Antibody variants against a DUF4258 domain-containing protein

The starting design is an antibody Fv whose heavy and light chains both contact the target, a DUF4258 domain-containing protein from a Candidatus Melainabacteria bacterium. The structures and effects on binding described here come from a predictive model, so they are plausible estimates and not measurements.

Target sequence: MDFSSIDFRLHAVQRMYERGITTVDVKEVMKNGKIIEQYLDDKPFPSYLISGFINEKSLHIVVAIDNKTKKAIIITVYEPDPKLWQAGFEKRR

Starting design: VH: QVQLQQSGPELVRPGVSVKISCKGSGYTFASYAMHWVKQSHAESLEWIGVIFPRDGVTNYNQKFKDKATMTVDISSSTAYLELARLTSEDSAIYYCARYGYYYDGLAYWGQGTLVTVSS VL: DIVMTQTPKFLLVSAGDKVTITCKASQSVQDLLTWYQQKPGQSPKLLIYYASDRATGVPDRFTGSGYGTDFTFTISTVQAEDLAVYFCQQLYSDTWTFGGGTKVEIK

The two are predicted to dock like this:
């Protein structure tokens, strides 16, 4: 995922606070994670679901990208629920 | 079990301030943000803002930025909402609320504190 | 701010009827849409999060759907105990906003 700056929406900040997820953790998944879903019609910017791992725990990130400025906007961060996701956390059940 | 216990009702005159409290129990107070919500009538909920207890960082709804002040006291597991320069438009029920661990939303609510600003 | 327009404002229904409530967002909130129930004299109770996921203990008659700007909340077979005001709330922006509420009364 290519970006020059990163902002966090309140929902993401709150989840990171509660879960002890740092901005470094989020940046790592942004760079080394896999885009598993795309929401290209989202306004004002397209958004993506990225799957990665931090210390062997699965992490999902929803990010909107302003392609003109390369600004990433982190909408939400969560640990995917195994009741809703197949093993590997890349495909829905 | 998570409980949020608020201070009792307030009857106040215009122009003064009021400070209401919300004591959290049944969880690690410092680990969760505390939200405040205003209910002016049965069909009007407004989010006032959020405070993160560990560092005291706040995010306010711009509408309430000059009206409300949120603070916390971790040692007593208590959050506070102070409302300044009260007018009749500030008469409402004020709730504290905590976000759910697994649910994206305000899963735990205080019982509400009625603030009445007399004319 | 993201404006949440909730319709209808009021419903008078009979037990067993289907109730449908809509929320429209002034811009996309993706699936970050939560539904609350507030019975008379009580605090709000979270029913639905992520537009469609029921909180623990919420009966199957309560459902939600939608993505982006258009969201629907349904009570498939309304019961007398469902008399309440229902609210949607978006959690997408940095200023969280509620819909205007729908009062549901049972004859």
């Amino acid at each position: 995922m290519d970006f020059s700056s990163i902002d966090f929406r309140l929902h993401a900040v709150q989840r990171m606070y509660e879960r002890g997820i740092t901005t470094v953790d989020v940046k790592e998944v942004m760079k080394n994670g896999k885009i598993i879903e795309q929401y290209l019609d989202d306004k004002p910017f397209p958004s993506y679901l990225i799957s990665g791992f931090i210390n062997e725990k699965s992490l999902h990130i929803v990010v909107a990208i302003d392609n003109k400025t390369k600004k990433a906007i982190i909408i939400t961060v969560y640990e995917p629920d195994p009741k809703l996701w197949q093993a590997g956390f890349e495909k829905r059940r | 079990q998570v409980q949020l216990q608020q201070s009792g009702p307030e009857l106040v005159r215009p122009g003064v301030s009021v400070k209401i409290s919300c004591k959290g129990s049944g969880y690690t107070f410092a680990s969760y943000a505390m939200h405040w919500v205003k209910q002016s009538h049965a069909e009007s909920l407004e989010w006032i803002g959020v405070i993160f207890p560990r560092d005291g960082v706040t995010n306010y709804n711009q509408k309430f930025k000059d009206k409300a002040t949120m603070t916390v006291d971790i040692s007593s597991s208590t959050a506070y909402l102070e409302l300044a320069r009260l007018t009749s438009e500030d008469s409402a029920i004020y709730y504290c609320a905590r976000y759910g661990y697994y649910y994206d939303g305000l899963a735990y609510w205080g019982q509400g504190t009625l603030v009445t600003v007399s004319s | 701010d993201i404006v949440m327009t909730q319709t209808p404002k009021f419903l008078l229904v009979s037990a067993g009827d289907k109730v449908t409530i809509t929320c429209k967002a002034s811009q996309s909130v993706q699936d970050l849409l939560t539904w609350y129930q507030q019975k008379p004299g009580q605090s709000p109770k979270l029913l639905i999060y992520y537009a469609s996921d029921r909180a623990t203990g919420v009966p199957d008659r309560f459902t939600g759907s939608g993505y982006g700007t258009d969201f629907t909340f349904t009570i498939s077979t309304v019961q007398a105990e469902d008399l309440a005001v229902y609210f949607c709330q978006q959690l997408y922006s940095d200023t969280w906003t509620f819909g205007g509420g729908t009062k549901v009364e049972i004859k």

Numbering is sequential along each chain. Antibody residues are labelled heavy or light, and unlabelled residues belong to the target.

The heavy chain sits along a target helix running from Leu10 to Arg19. In CDR-H2, heavy Phe52 lies across Leu10, Val13, Gln14 and Tyr17, while CDR-H3 hydrogen-bonds to His11, Arg15 and Arg19 and forms a salt bridge from heavy Asp104 to Arg15. The light chain meets Arg9 and Leu10 and extends to Asp42 in a loop and Ser47 and Ile75 on strands. Each trial is made from, and compared with, the best design so far, called the reference.

Trial 1 puts serine in place of light Asp94, in CDR-L3, and is predicted to destabilize the complex. Both side chains hydrogen-bond to the backbone of Leu10, but only aspartate also rests against Arg9. Losing that contact, along with a negative charge near the arginine, is the likely cost. Aspartate stays.

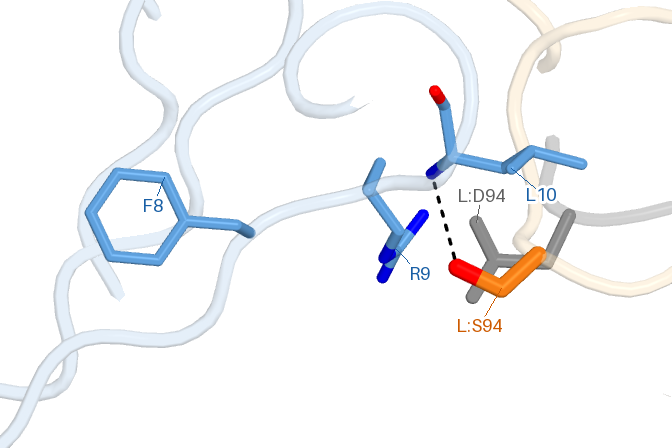
Serine in place of light Asp94 near Phe8, Arg9 and Leu10, with the old side chain gray, the new one orange and target residues blue. Only one of the repeated predictions is pictured each time, with dashes for its possible hydrogen bonds; the text goes by what most predictions agree on, which may be fewer bonds.

Trial 2 tests isoleucine in place of light Gln30, in CDR-L1, and the predicted effect is neutral. Glutamine hydrogen-bonds to Asp42 and Ser47, whereas the nonpolar isoleucine only grazes Asp42, Val62 and Ile75. Those bonds appear to be worth little, perhaps because water can satisfy the same groups. The reference keeps glutamine.

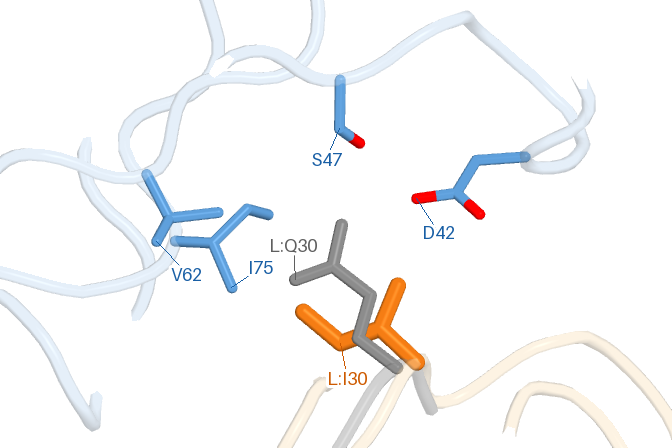
Isoleucine in place of light Gln30, shown with Asp42, Ser47, Val62 and Ile75.

Trial 3, with serine in place of heavy Phe52, ranks far lower. The phenyl ring spans one face of the helix, while serine reaches only Tyr17. Gln14 gains a contact with light Trp96 but loses one with heavy Ala33. A small polar side chain probably leaves this largely hydrophobic patch poorly covered, and the change is dropped.

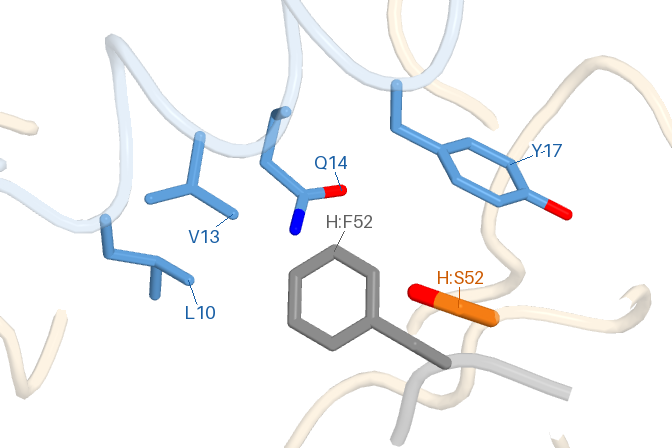
Serine in place of heavy Phe52, facing Leu10, Val13, Gln14 and Tyr17.

Trial 4 combines lysine in place of light Gln30 with arginine in place of light Tyr92, in CDR-L3. The pair is computed to be unfavorable. Lysine turns the hydrogen bond with Asp42 into a salt bridge and keeps the bond to Ser47. Arginine lies against Ile75 as tyrosine does, and light Asp94 gains a salt bridge to Arg9. These contacts do not explain the decline. Added positive charge near Arg9 and Lys43 may be costly, but neither change can be singled out, and neither is kept.

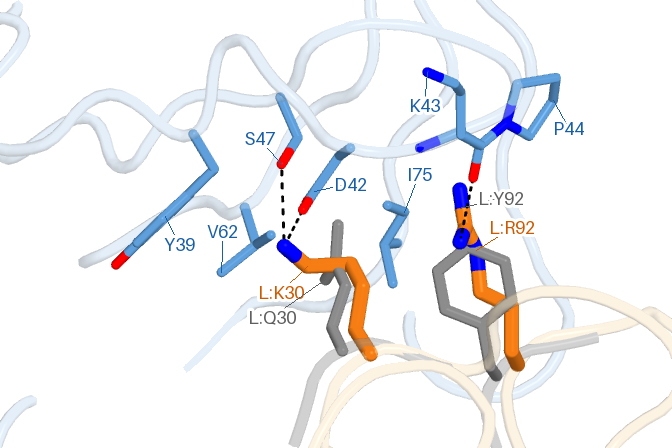
Lysine in place of light Gln30 and arginine in place of light Tyr92, with nearby residues including Asp42, Lys43, Ser47 and Ile75.

Trial 5 introduces alanine in place of heavy Phe52 and asparagine in place of light Asp94. The predicted effect is strongly negative. Asparagine preserves the contact with Arg9 and the bond to the Leu10 backbone, though not the charge. Alanine retains only Tyr17, and heavy Ala33 again loses Gln14. The resemblance to trial 3 points toward the missing ring, although asparagine may share the blame. Both are discarded.

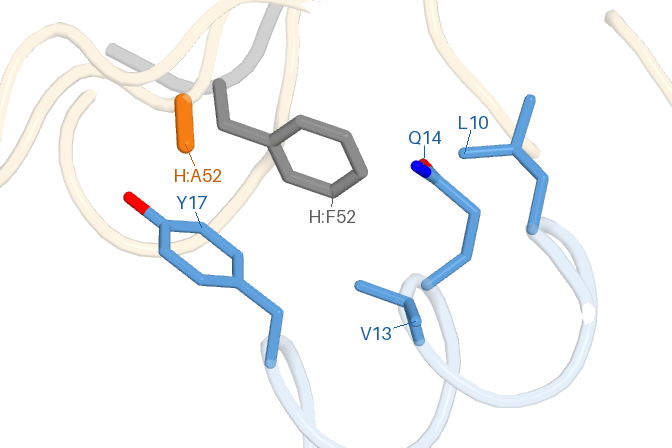
Alanine in place of heavy Phe52, shown with Leu10, Val13, Gln14 and Tyr17.

Trial 6 has leucine in place of heavy Asn59, in CDR-H2, and phenylalanine in place of light Tyr92, and it ranks about level with the reference. Leucine makes a firm nonpolar contact with Leu10, which asparagine only brushes, and phenylalanine holds Ile75 without the hydroxyl. Meanwhile, hydrogen bonds disappear between heavy Tyr103 and Arg15 and between heavy Asp104 and His11. Gains and losses may cancel, and the starting design remains the reference.

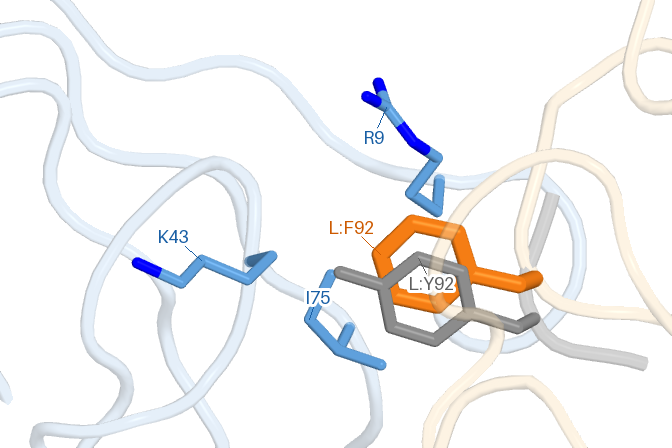
Phenylalanine in place of light Tyr92, near Arg9, Lys43 and Ile75.

Trial 7 pairs threonine in place of heavy Ala30, in CDR-H1, with leucine in place of heavy Tyr99, in CDR-H3. Together they are predicted to stabilize the complex. Threonine keeps the backbone hydrogen bond to Tyr17. Tyrosine lies against His11, Gln14 and Arg15 and hydrogen-bonds to His11, whereas leucine retains just Gln14. The gains appear elsewhere: heavy Tyr101 and heavy Tyr102 now meet Glu79, and light Tyr92 meets Arg9. The smaller leucine may let CDR-H3 settle toward the loop bearing Glu79, but its effect is not separated from that of threonine. Both changes enter the new reference.

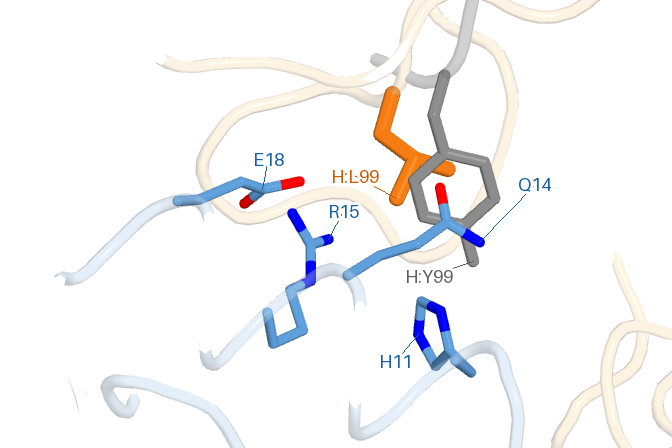
Leucine in place of heavy Tyr99, beside His11, Gln14, Arg15 and Glu18.

Trial 8 uses methionine in place of light Gln30 and leaves the predicted stability essentially unchanged. The flexible, nonpolar side chain gives up the bonds to Asp42 and Ser47 and settles against Tyr39, Ser47 and Val62. Polar and nonpolar contacts seem about equally acceptable here, so glutamine is retained.

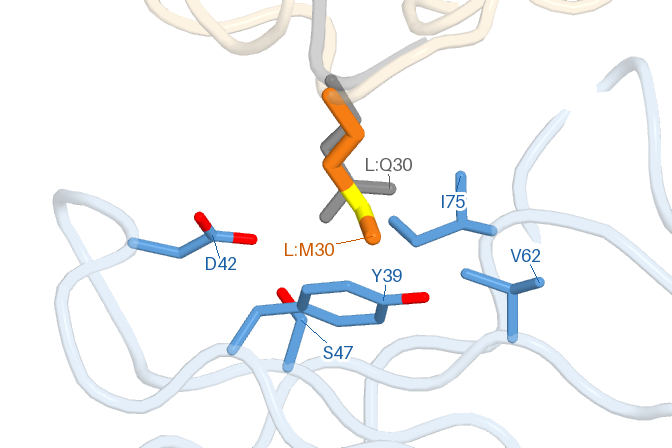
Methionine in place of light Gln30, among Tyr39, Asp42, Ser47, Val62 and Ile75.

In trial 9, glycine in place of heavy Ser31, in CDR-H1, makes no appreciable difference to the ranking. Either residue only skims Tyr17 and Glu18, which suggests that the serine side chain contributes little. The reference stands.

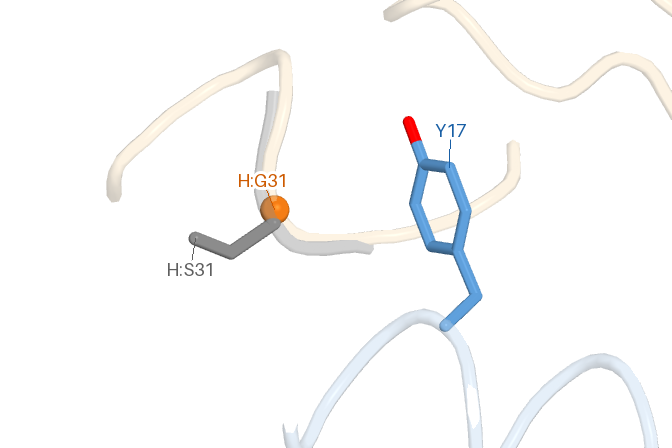
Glycine in place of heavy Ser31, next to Tyr17.

Trial 10 brings threonine in place of heavy Ser31 and proline in place of heavy Phe52. The combination is computed to be neutral. Threonine makes fuller contact with Glu18, while proline, like serine and alanine before it, retains only Tyr17. Gln14 loses its hydrogen bond with heavy His35 and its contact with light Trp96. However, heavy Val50 now reaches Gln14, light Leu91 reaches His11, and light Asp94 rests against Leu10. This repacking may make up for the phenyl ring, so its loss is not always costly. Whether proline, threonine or the updated reference allows this is unresolved, and neither change is adopted.

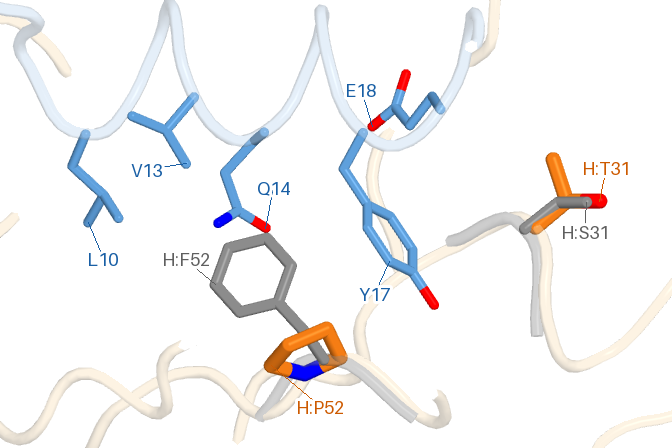
Proline in place of heavy Phe52 and threonine in place of heavy Ser31, along Leu10, Val13, Gln14, Tyr17 and Glu18.

Trial 11 places isoleucine at two sites, in place of heavy Val50 in CDR-H2 and of heavy Tyr102 in CDR-H3. It is predicted to destabilize the complex greatly. At heavy position 50, the longer side chain keeps Leu10 and adds Gln14. At heavy position 102, tyrosine lies along Glu79, Pro80, Asp81 and Pro82, but isoleucine leaves that loop and only grazes Arg15. Heavy Tyr101 also loses its contact and hydrogen bond with Glu79, and light Asp53 loses Leu84. Flat aromatic rings pack well against prolines, so release of this loop is the likelier cause, though crowding at heavy position 50 cannot be excluded. Both changes are set aside.

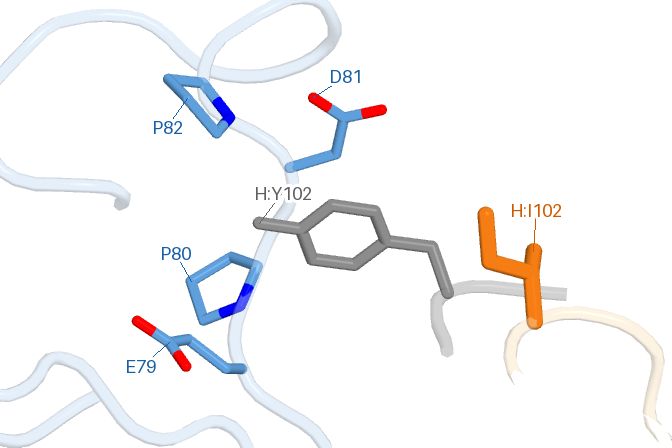
Isoleucine in place of heavy Tyr102, shown with Glu79, Pro80, Asp81 and Pro82.

Trial 12 substitutes aspartate in place of heavy Tyr103, in CDR-H3, and the predicted effect is positive. The backbone hydrogen bond to Arg15 is lost, and aspartate makes only glancing contact with that arginine. Elsewhere, heavy Leu99 gains contact with Arg15, light Leu32 with Ile75 and light Leu91 with His11, while light Gln30 loses its bonds to Asp42 and Ser47. No new salt bridge forms, so the benefit may come from closer seating on the helix or longer-range attraction to Arg15. This design becomes the reference.

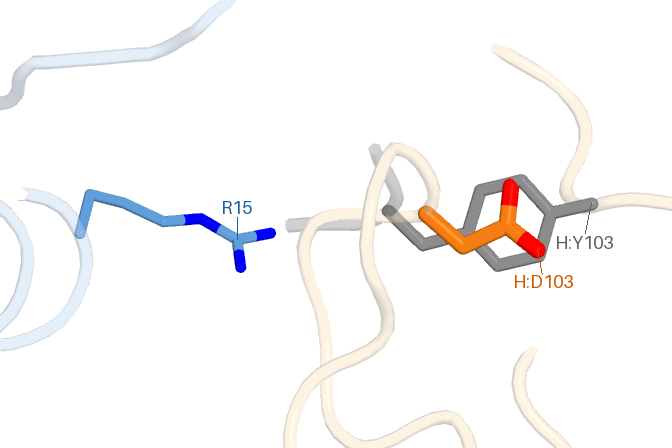
Aspartate in place of heavy Tyr103, near Arg15.

Trial 13, with valine in place of light Ser28 in CDR-L1, ranks much the same. Both residues sit at the fringe of the interface, scarcely reaching Lys43, so the added nonpolar bulk probably has little to bury. Serine stays.

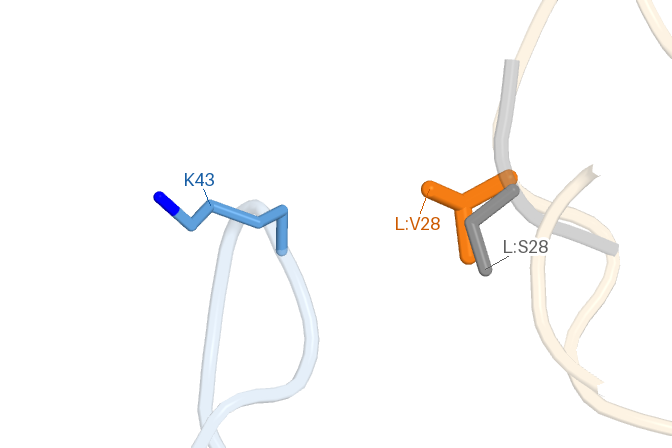
Valine in place of light Ser28, near Lys43.

Trial 14 joins lysine in place of heavy Tyr102 with leucine in place of light Trp96, in CDR-L3, and is computed to be unfavorable. Lysine forms a salt bridge with Asp81, but it comes close to the like-charged Lys83 and gives up tyrosine's hydrogen bond to Glu79 and its packing along the loop. Leucine keeps Leu10 but cannot match tryptophan's reach to His11 and Gln14. Heavy Ala33, heavy Tyr101 and heavy Asp104 also lose packing contacts, while light Gln30 regains its hydrogen bonds and meets Ile75. Losing either broad aromatic surface could account for the result, and the reference keeps both.

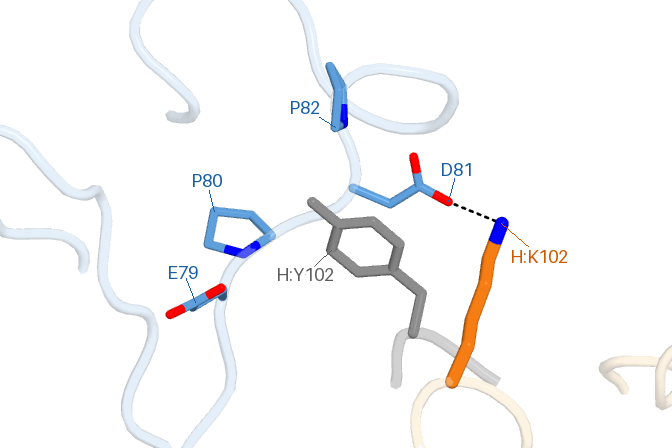
Lysine in place of heavy Tyr102, beside Glu79, Pro80, Asp81 and Pro82.

Trial 15 takes methionine in place of light Gln30 and asparagine in place of light Asp53, in CDR-L2. Its predicted effect is negligible. Methionine fits against Tyr39, Ser47, Val62 and Ile75, where glutamine now makes only faint contacts. Asparagine touches Leu84 as aspartate does, and heavy Asp104 loses its packing against His11. As in trial 8, fuller contact at light position 30 brings no net gain, and neither change is carried forward.

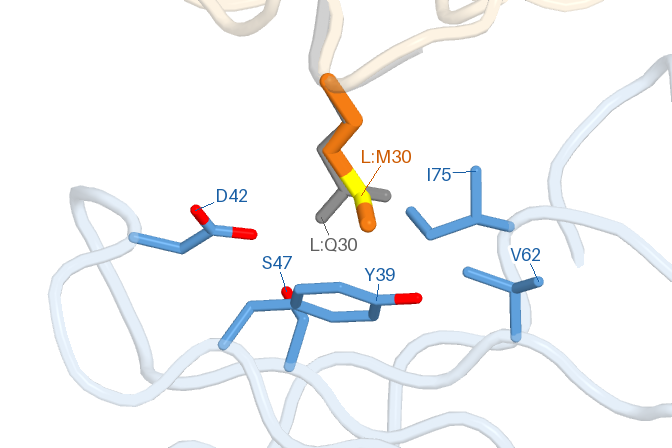
Methionine in place of light Gln30, drawn with Tyr39, Asp42, Ser47, Val62 and Ile75.

The best design overall is the one from trial 12, which ranks far higher than the start and has a confidently predicted interface. It carries threonine in place of heavy Ala30, leucine in place of heavy Tyr99 and aspartate in place of heavy Tyr103, with the light chain unchanged.

Final design: VH: QVQLQQSGPELVRPGVSVKISCKGSGYTFTSYAMHWVKQSHAESLEWIGVIFPRDGVTNYNQKFKDKATMTVDISSSTAYLELARLTSEDSAIYYCARLGYYDDGLAYWGQGTLVTVSS VL: DIVMTQTPKFLLVSAGDKVTITCKASQSVQDLLTWYQQKPGQSPKLLIYYASDRATGVPDRFTGSGYGTDFTFTISTVQAEDLAVYFCQQLYSDTWTFGGGTKVEIK

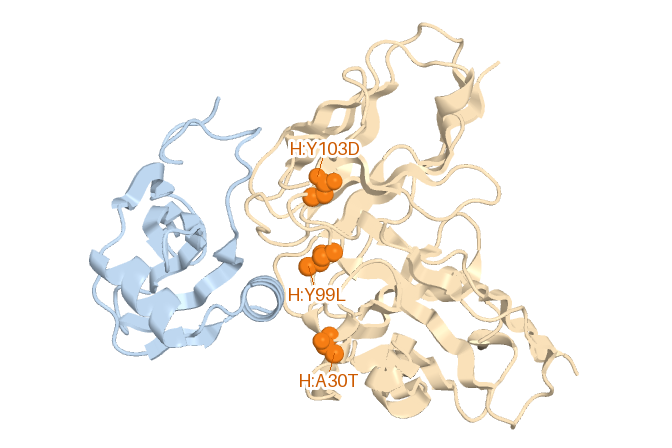
The whole final complex, with the target pale blue, the antibody pale orange and the side chains that differ from the start as orange spheres.

The predictions favor a binder that covers the helix from Leu10 to Arg19 and also holds the loop from Glu79 to Pro82. On the helix, they support phenylalanine at heavy position 52, with proline tolerated in one combination, and aspartate at light position 94 beside Arg9. Light Trp96 and the bonds from heavy Asp104 to His11 and Arg15 also line this surface, though neither residue is tested alone. In CDR-H3, the favored pattern is leucine at position 99, tested only with heavy Thr30, aspartate at 103, and tyrosines at 101 and 102 against the Glu79 loop.

Light positions 28 and 30 and heavy position 31 tolerate some variety but show no predicted gain. The predictions argue against serine or alanine at heavy position 52, serine at light position 94, and the tested combinations that remove heavy Tyr102 or add positive charge at light positions 30 and 92. On this target, an extra salt bridge or hydrogen bond appears to be a poorer guide than close packing over the helix and the Glu79 loop.